# A nanobody against cystatin-B

The target is cystatin-B from Percomorphaceae.

Target sequence: METATVAVNVCGGWSATMQATEEIQAKCDQVSWNEDKTGKKYEVFTAKTYTSQVVSGRNYFIKVHVGGDDYIHIRVYEKLPCHGGDIEVHSVQESKTHAEPIEYF

Starting nanobody binder, numbered sequentially rather than by an antibody scheme: QVQLVESGGGSVQAGGSLRLSCAASGSTFSPGPVGWFRQAPGKEREGVAALFTRTGVTYYADSVKGRFTVSLDNAKNTVYLQMNSLKPEDTALYYCAANDGFYLGYRSADRVDYWGQGTQVTVSA

Predicted complex (target, then binder):
Amino acid sequence: METATVAVNVCGGWSATMQATEEIQAKCDQVSWNEDKTGKKYEVFTAKTYTSQVVSGRNYFIKVHVGGDDYIHIRVYEKLPCHGGDIEVHSVQESKTHAEPIEYF
Amino acid sequence: QVQLVESGGGSVQAGGSLRLSCAASGSTFSPGPVGWFRQAPGKEREGVAALFTRTGVTYYADSVKGRFTVSLDNAKNTVYLQMNSLKPEDTALYYCAANDGFYLGYRSADRVDYWGQGTQVTVSA
């Protein structure tokens, strides 16, 4: 039995789904300035869970509660500090449910 | 209903400073961001600075970064715009802006729920 196989950390792979923190909520607020991706007015905008992926920077895939039983998933890209550290919304998926898993997009 | 009242505008020479105030009448600011837009003659209203009260996140137009600072005094229900190192191109009518909902794209004037009446800032060479 080969027990010496170190669990290979997946560089550039998905993280486990995690509960949103104040830091994740701040990223949602920060990207909301420049990006008019949906044209909709939401009742709330509360990050619930997220996954992330290391790239040249980091992608965050965030489940956001937007009112009632309605959720969206947003993809947020954060550049490395050496590239200015800018943060952008790259994509939005609307009409998600609470239980619906966050998938790559 | 939230009413927004701006003050602090005026005339100043280039390099000078002004502080704008925007007080919310009769209630606290809503959960959306609070901030400032401006409109120069012949131009569209553009976003200048904003602050999310829940997270403290701020953002600034590139043309004002490092010179302008937005801040909030919760006790006075008032948002401020400190404008330093003013330039003639900062001349505009400055509007306080607030929201009672959430958007992606707050920079657009179409995404503002409440406007103040505006306060004139004039920067002479």

All structures and binding effects described here are predicted by a model, and none has been measured.

## CDR3 and the target's Ser32–Phe45 stretch

What does the binder swap p.Leu104Tyr, in CDR3, do to the starting design?

Prediction: A loss. Leucine rests against target Ser32 and Phe45. Tyrosine keeps both and reaches target Glu35, Asp36 and Thr38, but binder Arg107 loses its hydrogen bond to target Asn34. Touching more of the target is not enough, and the starting design remains the incumbent, the design to beat.

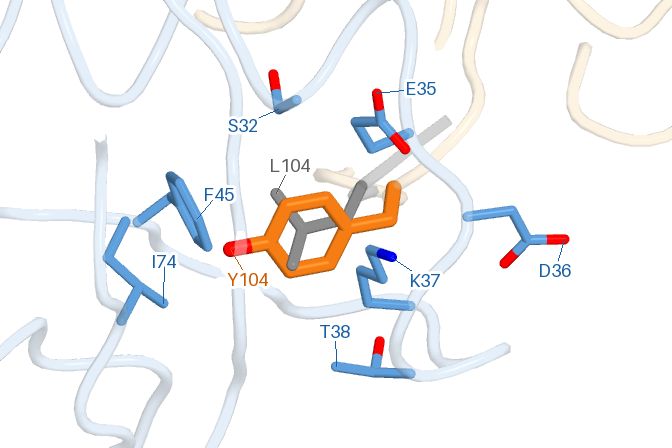
The p.Leu104Tyr swap near target Ser32, Glu35, Asp36 and Phe45, with the old side chain gray, the new one orange and target residues blue. In every panel, a dashed line is a polar contact in that particular model; the text counts only contacts that most of the models share.

How does p.Asp100His, also in CDR3, fare?

Prediction: It brings a loss. Aspartate forms a salt bridge with target Lys41, whereas histidine offers only a hydrogen bond. The lysine probably prefers a negatively charged partner.

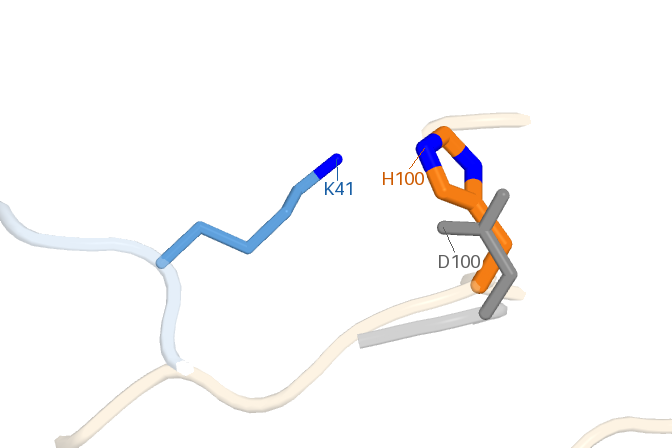
The p.Asp100His swap beside target Lys41.

What happens when the CDR3 swaps p.Gly105Lys and p.Asp113Glu come together?

Prediction: A large loss follows. In the incumbent, binder Gly105 makes backbone hydrogen bonds with target Ser32 and Glu35, and binder Asp113 forms a salt bridge with target Lys41. The variant cannot be placed reliably, and the two swaps' effects cannot be separated.

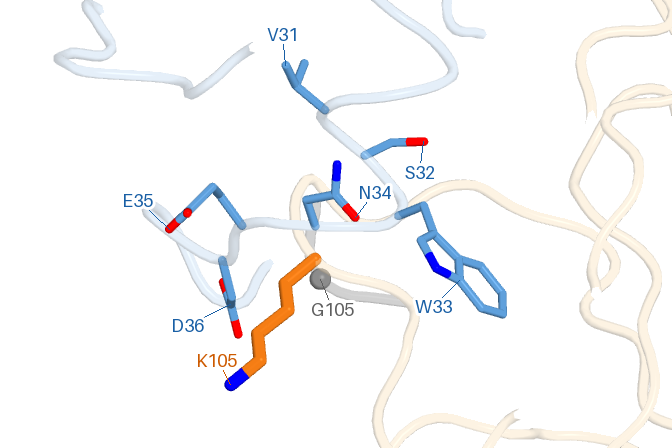
The p.Gly105Lys swap with target residues Val31 through Asp36.

And p.Gly105Tyr on its own?

Prediction: This is a loss, with no dependable binding geometry. Glycine lets the binder's backbone approach the end of the target's helix closely, and a bulky ring plausibly obstructs that approach.

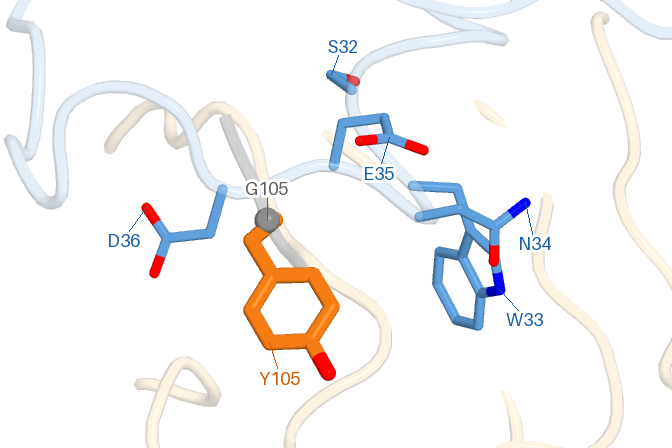
The p.Gly105Tyr swap with target residues Ser32 through Asp36.

What comes of pairing p.Leu104Tyr with p.Gly105Arg?

Prediction: The loss is large, and the complex too uncertain to read contacts from. Tyr104 alone gives a smaller predicted loss, which suggests that a long side chain in place of binder Gly105 adds to the trouble.

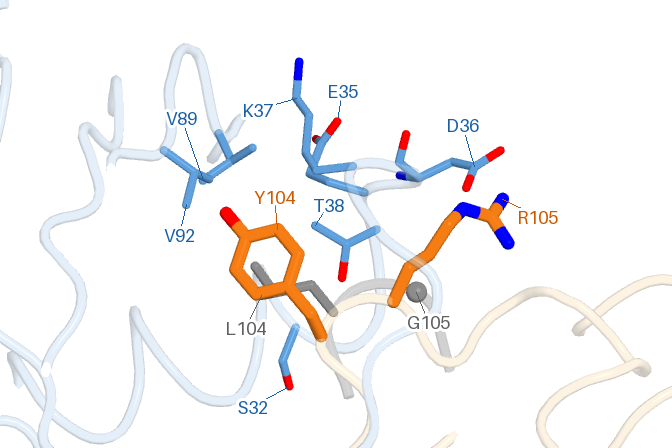
The p.Leu104Tyr and p.Gly105Arg swaps near target Ser32, Glu35, Asp36 and Lys37.

How does p.Leu104Arg compare with the incumbent?

Prediction: It registers a loss. Arginine keeps target Phe45, leaves Ser32 and meets Asp36, Lys37 and Tyr42, without forming a salt bridge. An unpaired charge may sit poorly beside these aromatic rings and a lysine.

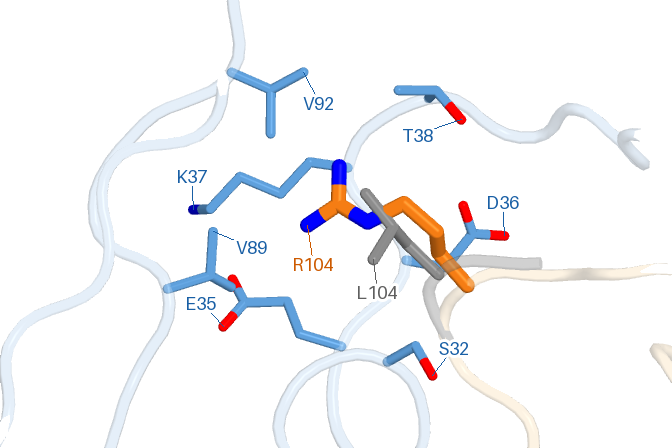
The p.Leu104Arg swap near target Ser32, Asp36, Lys37 and Thr38.

## CDR2, CDR3 and the face around target Trp33

What follows from p.Tyr59Trp in CDR2 with p.Phe102Leu in CDR3?

Prediction: A large loss. Binder Tyr59 ordinarily leans on target Trp33, while binder Phe102 lies along target Tyr42, Glu43, Val44 and Phe45, its backbone hydrogen-bonded to Tyr42. No trustworthy arrangement emerges for the variant, and either swap could be responsible.

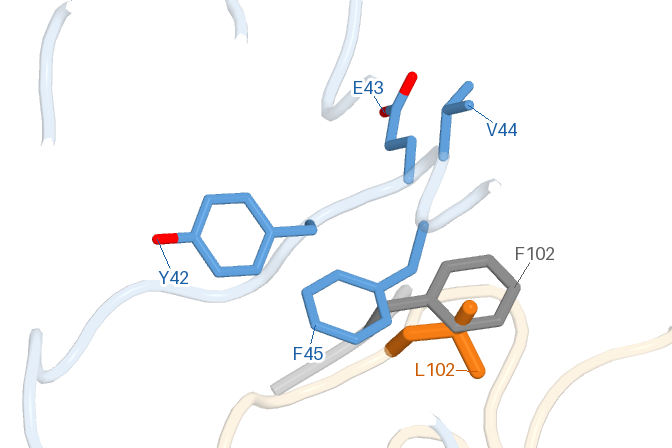
The p.Phe102Leu swap beside target Tyr42 through Phe45.

How do p.Leu104Phe and p.Tyr106Gln perform together in CDR3?

Prediction: The pair yields a loss. The binder shifts, and its Phe104 lies against target Trp33 rather than Phe45. Binder Tyr106 has side-chain and backbone contacts with target Ser32 and Trp33, but glutamine retains only those with Trp33. Binder Val57 also leaves the helix. This variant alone cannot show which swap drives the movement.

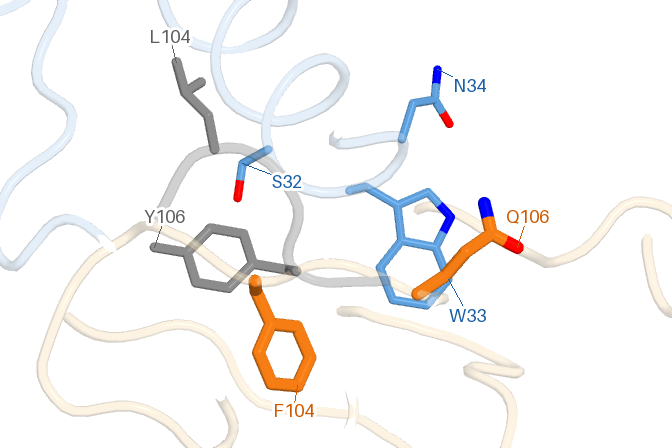
The p.Leu104Phe and p.Tyr106Gln swaps near target Ser32, Trp33 and Asn34, with the old binder overlaid on the new pose.

What about two CDR2 swaps, p.Phe52Trp and p.Tyr59Lys?

Prediction: There is essentially no change. Tryptophan keeps phenylalanine's contact with target Asp29 and adds Ser32 and Trp33, while lysine, like tyrosine, touches target Trp33. Binder Gly105 loses its bond to target Glu35, so the effects may cancel. The incumbent stays.

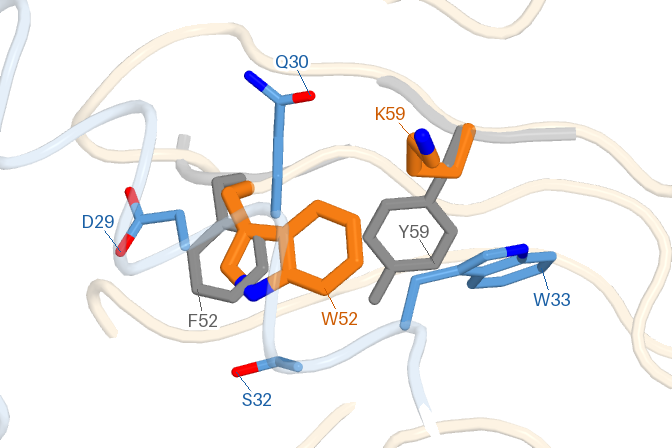
The p.Phe52Trp and p.Tyr59Lys swaps near target Asp29, Gln30, Ser32 and Trp33.

What is the effect of p.Gly105Ala?

Prediction: The result is a loss. Alanine preserves the backbone bonds to target Ser32 and Glu35, and its methyl group touches Glu35 and Asp36, but the bond from binder Arg107 to target Asn34 disappears. Even a small side chain seems to crowd this spot or restrict a backbone shape that glycine allows.

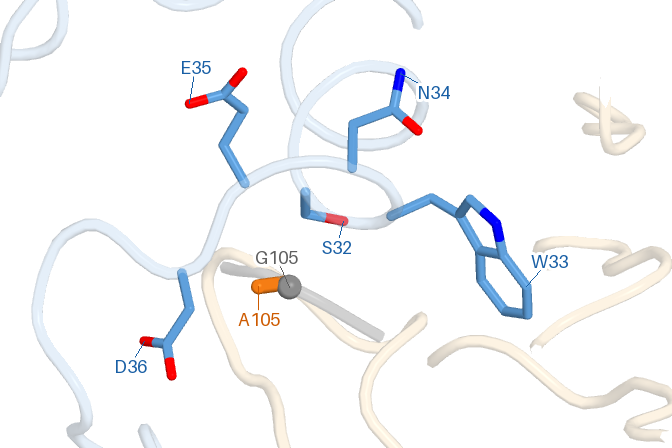
The p.Gly105Ala swap with target residues Ser32 through Asp36.

## Binder positions 102 to 106 and the CDR2 flank

What does p.Leu104Phe do by itself?

Prediction: It delivers a gain. Phenylalanine keeps leucine's contacts with target Ser32 and Phe45 and adds Asp36, Thr38, Tyr42 and the strand residues Ile72 and Val92. The ring appears to fill a largely hydrophobic pocket, where tyrosine's hydroxyl or arginine's charge would be costly to bury. This also points to binder Gln106 as the liability in the earlier pairing. The Phe104 variant becomes the incumbent.

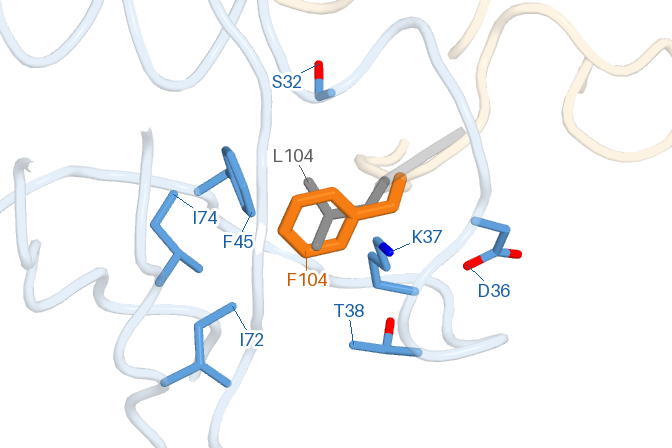
The p.Leu104Phe swap among target Ser32, Asp36, Thr38, Phe45 and Ile72.

With Phe104 in place, how do p.Phe102Lys and p.Tyr106Thr fare?

Prediction: They produce a large loss, and the binder finds no convincing position. The swaps remove both the ring lying along target Tyr42 through Phe45 and the ring against target Ser32 and Trp33. Their separate costs are unknown.

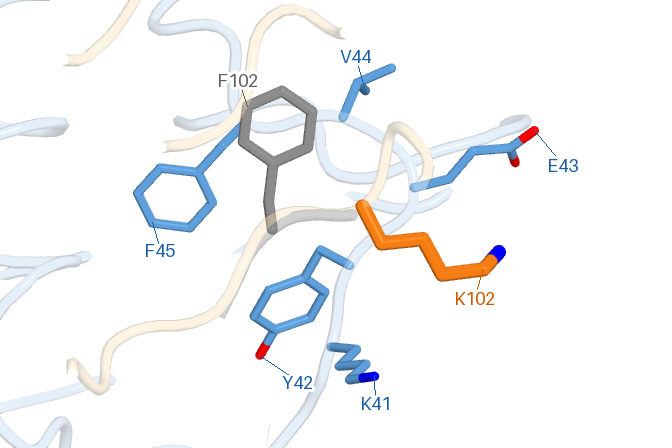
The p.Phe102Lys swap near target Lys41 through Phe45.

What results from p.Thr55Met in CDR2 with p.Tyr106Phe?

Prediction: A large loss results, with no reliable complex to inspect. Binder Thr55 sits by target Gln25 and Ala26 and hydrogen-bonds to Asp29, a bond methionine's side chain cannot replicate. Position 106 loses only a hydroxyl, but neither swap is isolated.

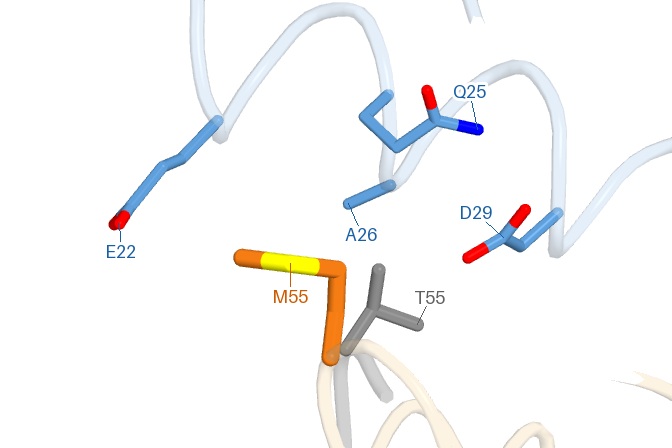
The p.Thr55Met swap near target Glu22, Gln25, Ala26 and Asp29.

How does the single swap p.Tyr106Trp turn out?

Prediction: It comes out as a loss. Tryptophan keeps the backbone bonds to target Ser32 and Trp33 and still leans on Trp33, but its side chain no longer touches Ser32. The larger ring system may fit this stretch of helix less snugly.

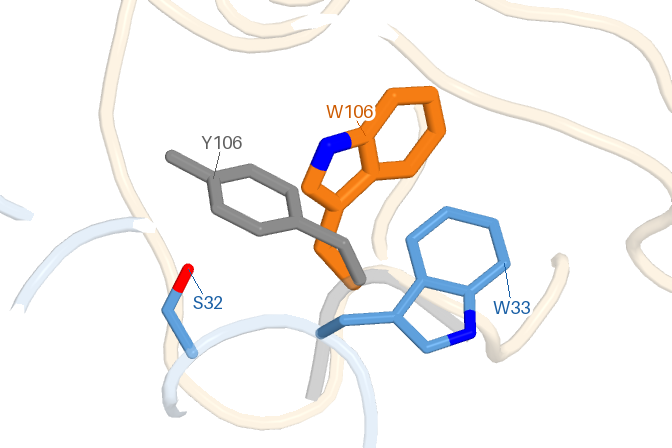
The p.Tyr106Trp swap beside target Ser32 and Trp33.

What happens with p.Phe102Trp plus p.Phe104Lys?

Prediction: The variant suffers a large loss, and its placement is unresolved. Lysine seems a poor substitute for the ring that reaches target Phe45, Ile72 and Val92, in keeping with the arginine result. The enlarged ring at binder position 102 could also contribute.

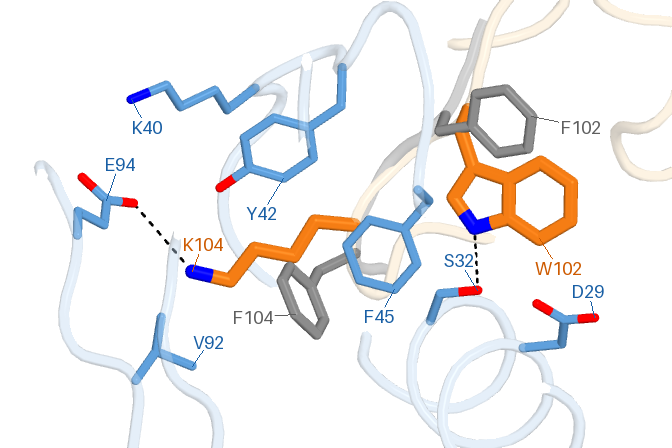
The p.Phe104Lys and p.Phe102Trp swaps near target Ser32, Tyr42, Phe45 and Val92.

What is the outcome of p.Arg54Ala in CDR2 with p.Tyr106Arg?

Prediction: Here too the loss is large. In the incumbent, binder Arg54 touches target Gln25, forms a salt bridge with Asp29 and hydrogen-bonds to the Phe45 backbone. Alanine cannot supply those bonds, and position 106 trades its ring for a charge. Without a credible structure, the cause stays open.

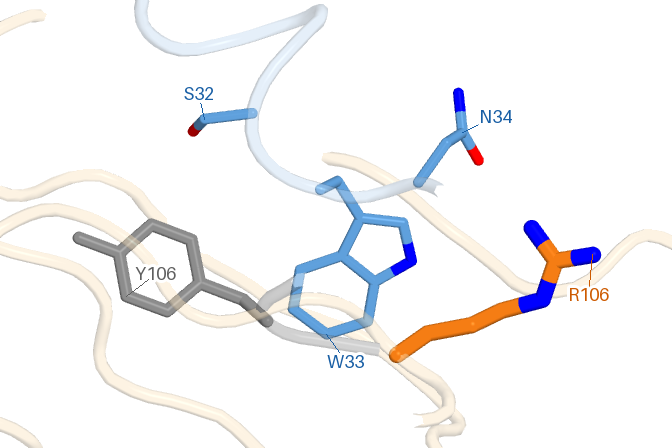
The p.Tyr106Arg swap near target Ser32, Trp33 and Asn34, with the variant overlaid on the earlier design's pose.

What does p.Phe102Val do?

Prediction: It causes a loss. Valine keeps the backbone bond to target Tyr42, but its side chain reaches only Phe45, giving up Tyr42, Glu43 and Val44. Binder Phe104 also loses target Ile72, and binder Tyr106 loses target Ser32. Valine is probably too small to cover this loop and brace the rest of CDR3.

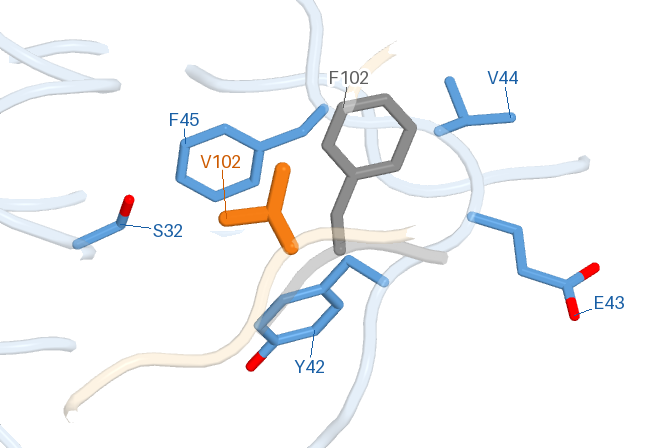
The p.Phe102Val swap near target Ser32 and Tyr42 through Phe45.

## Around target Lys41 and Asp29

How do the CDR3 swaps p.Gly101Ala and p.Tyr103Gln work out?

Prediction: Together they make a gain. Alanine settles against target Lys41, which glycine only grazes, while glutamine gives up tyrosine's contact there and merely skims the target. Binder Arg111 regains contact with target Gly39 and hydrogen-bonds to the Lys40 backbone, and the binder's framework residue Phe37 meets target Trp33. CDR3 may be seated better, although neither swap can be credited alone. Both carry forward into the new incumbent.

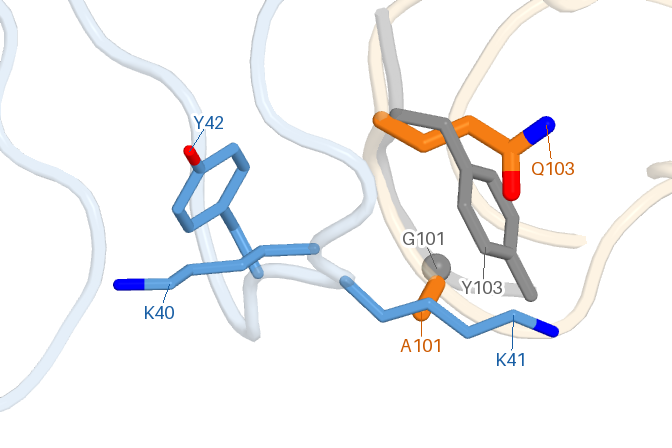
The p.Tyr103Gln and p.Gly101Ala swaps beside target Lys40, Lys41 and Tyr42.

What does p.Arg54Lys do to this incumbent?

Prediction: The result is about level. Lysine keeps the positive charge but makes no lasting contact, giving up arginine's links to target Gln25, Asp29 and Phe45. The contacts do not explain why this costs so little. Arg54 is retained.

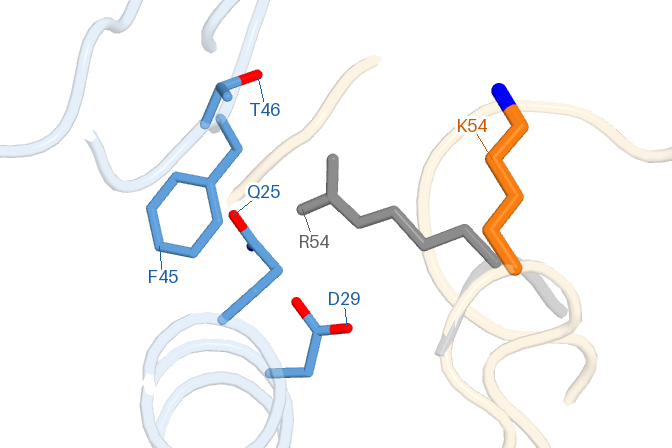
The p.Arg54Lys swap near target Gln25, Asp29, Phe45 and Thr46.

## What the target wants from a binder

The best design carries p.Gly101Ala, p.Tyr103Gln and p.Leu104Phe. It shows a large predicted gain over the start, with moderate confidence in its modelled interface.

Final binder sequence: QVQLVESGGGSVQAGGSLRLSCAASGSTFSPGPVGWFRQAPGKEREGVAALFTRTGVTYYADSVKGRFTVSLDNAKNTVYLQMNSLKPEDTALYYCAANDAFQFGYRSADRVDYWGQGTQVTVSA

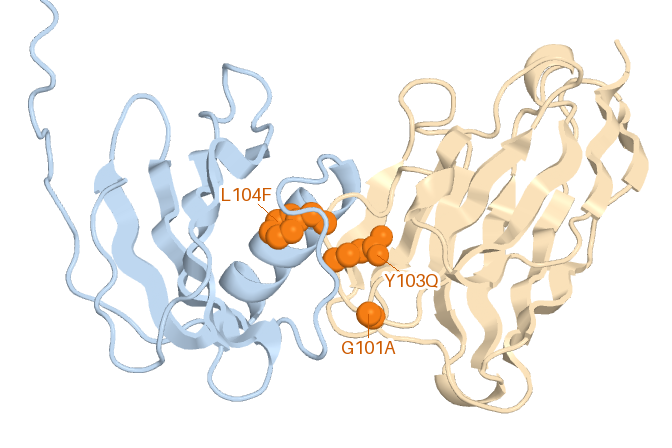
The whole final complex, with the target pale blue, the binder pale orange and the side chains that differ from the start as orange spheres.

The predictions favor a CDR3 that combines aromatic packing with close backbone pairing. Binder position 104 does best with phenylalanine, reaching target Tyr42, Phe45, Ile72 and Val92. Position 102 favors phenylalanine along target Tyr42 through Phe45. Glycine at 105 and tyrosine at 106 suit the backbone pairing around target Ser32, Trp33 and Glu35.

Around this core, the predictions favor aspartate at binder position 100, which joins binder Asp113 in pairing with target Lys41, and binder Ala101 and Gln103 as a combination. CDR2 covers the target's helix, including Asp29 and Trp33, and tolerates Lys54, or Trp52 with Lys59, without predicted benefit.

The predictions argue against any side chain at binder position 105, a hydroxyl or positive charge at 104, a small residue at 102, and tryptophan or glutamine at 106.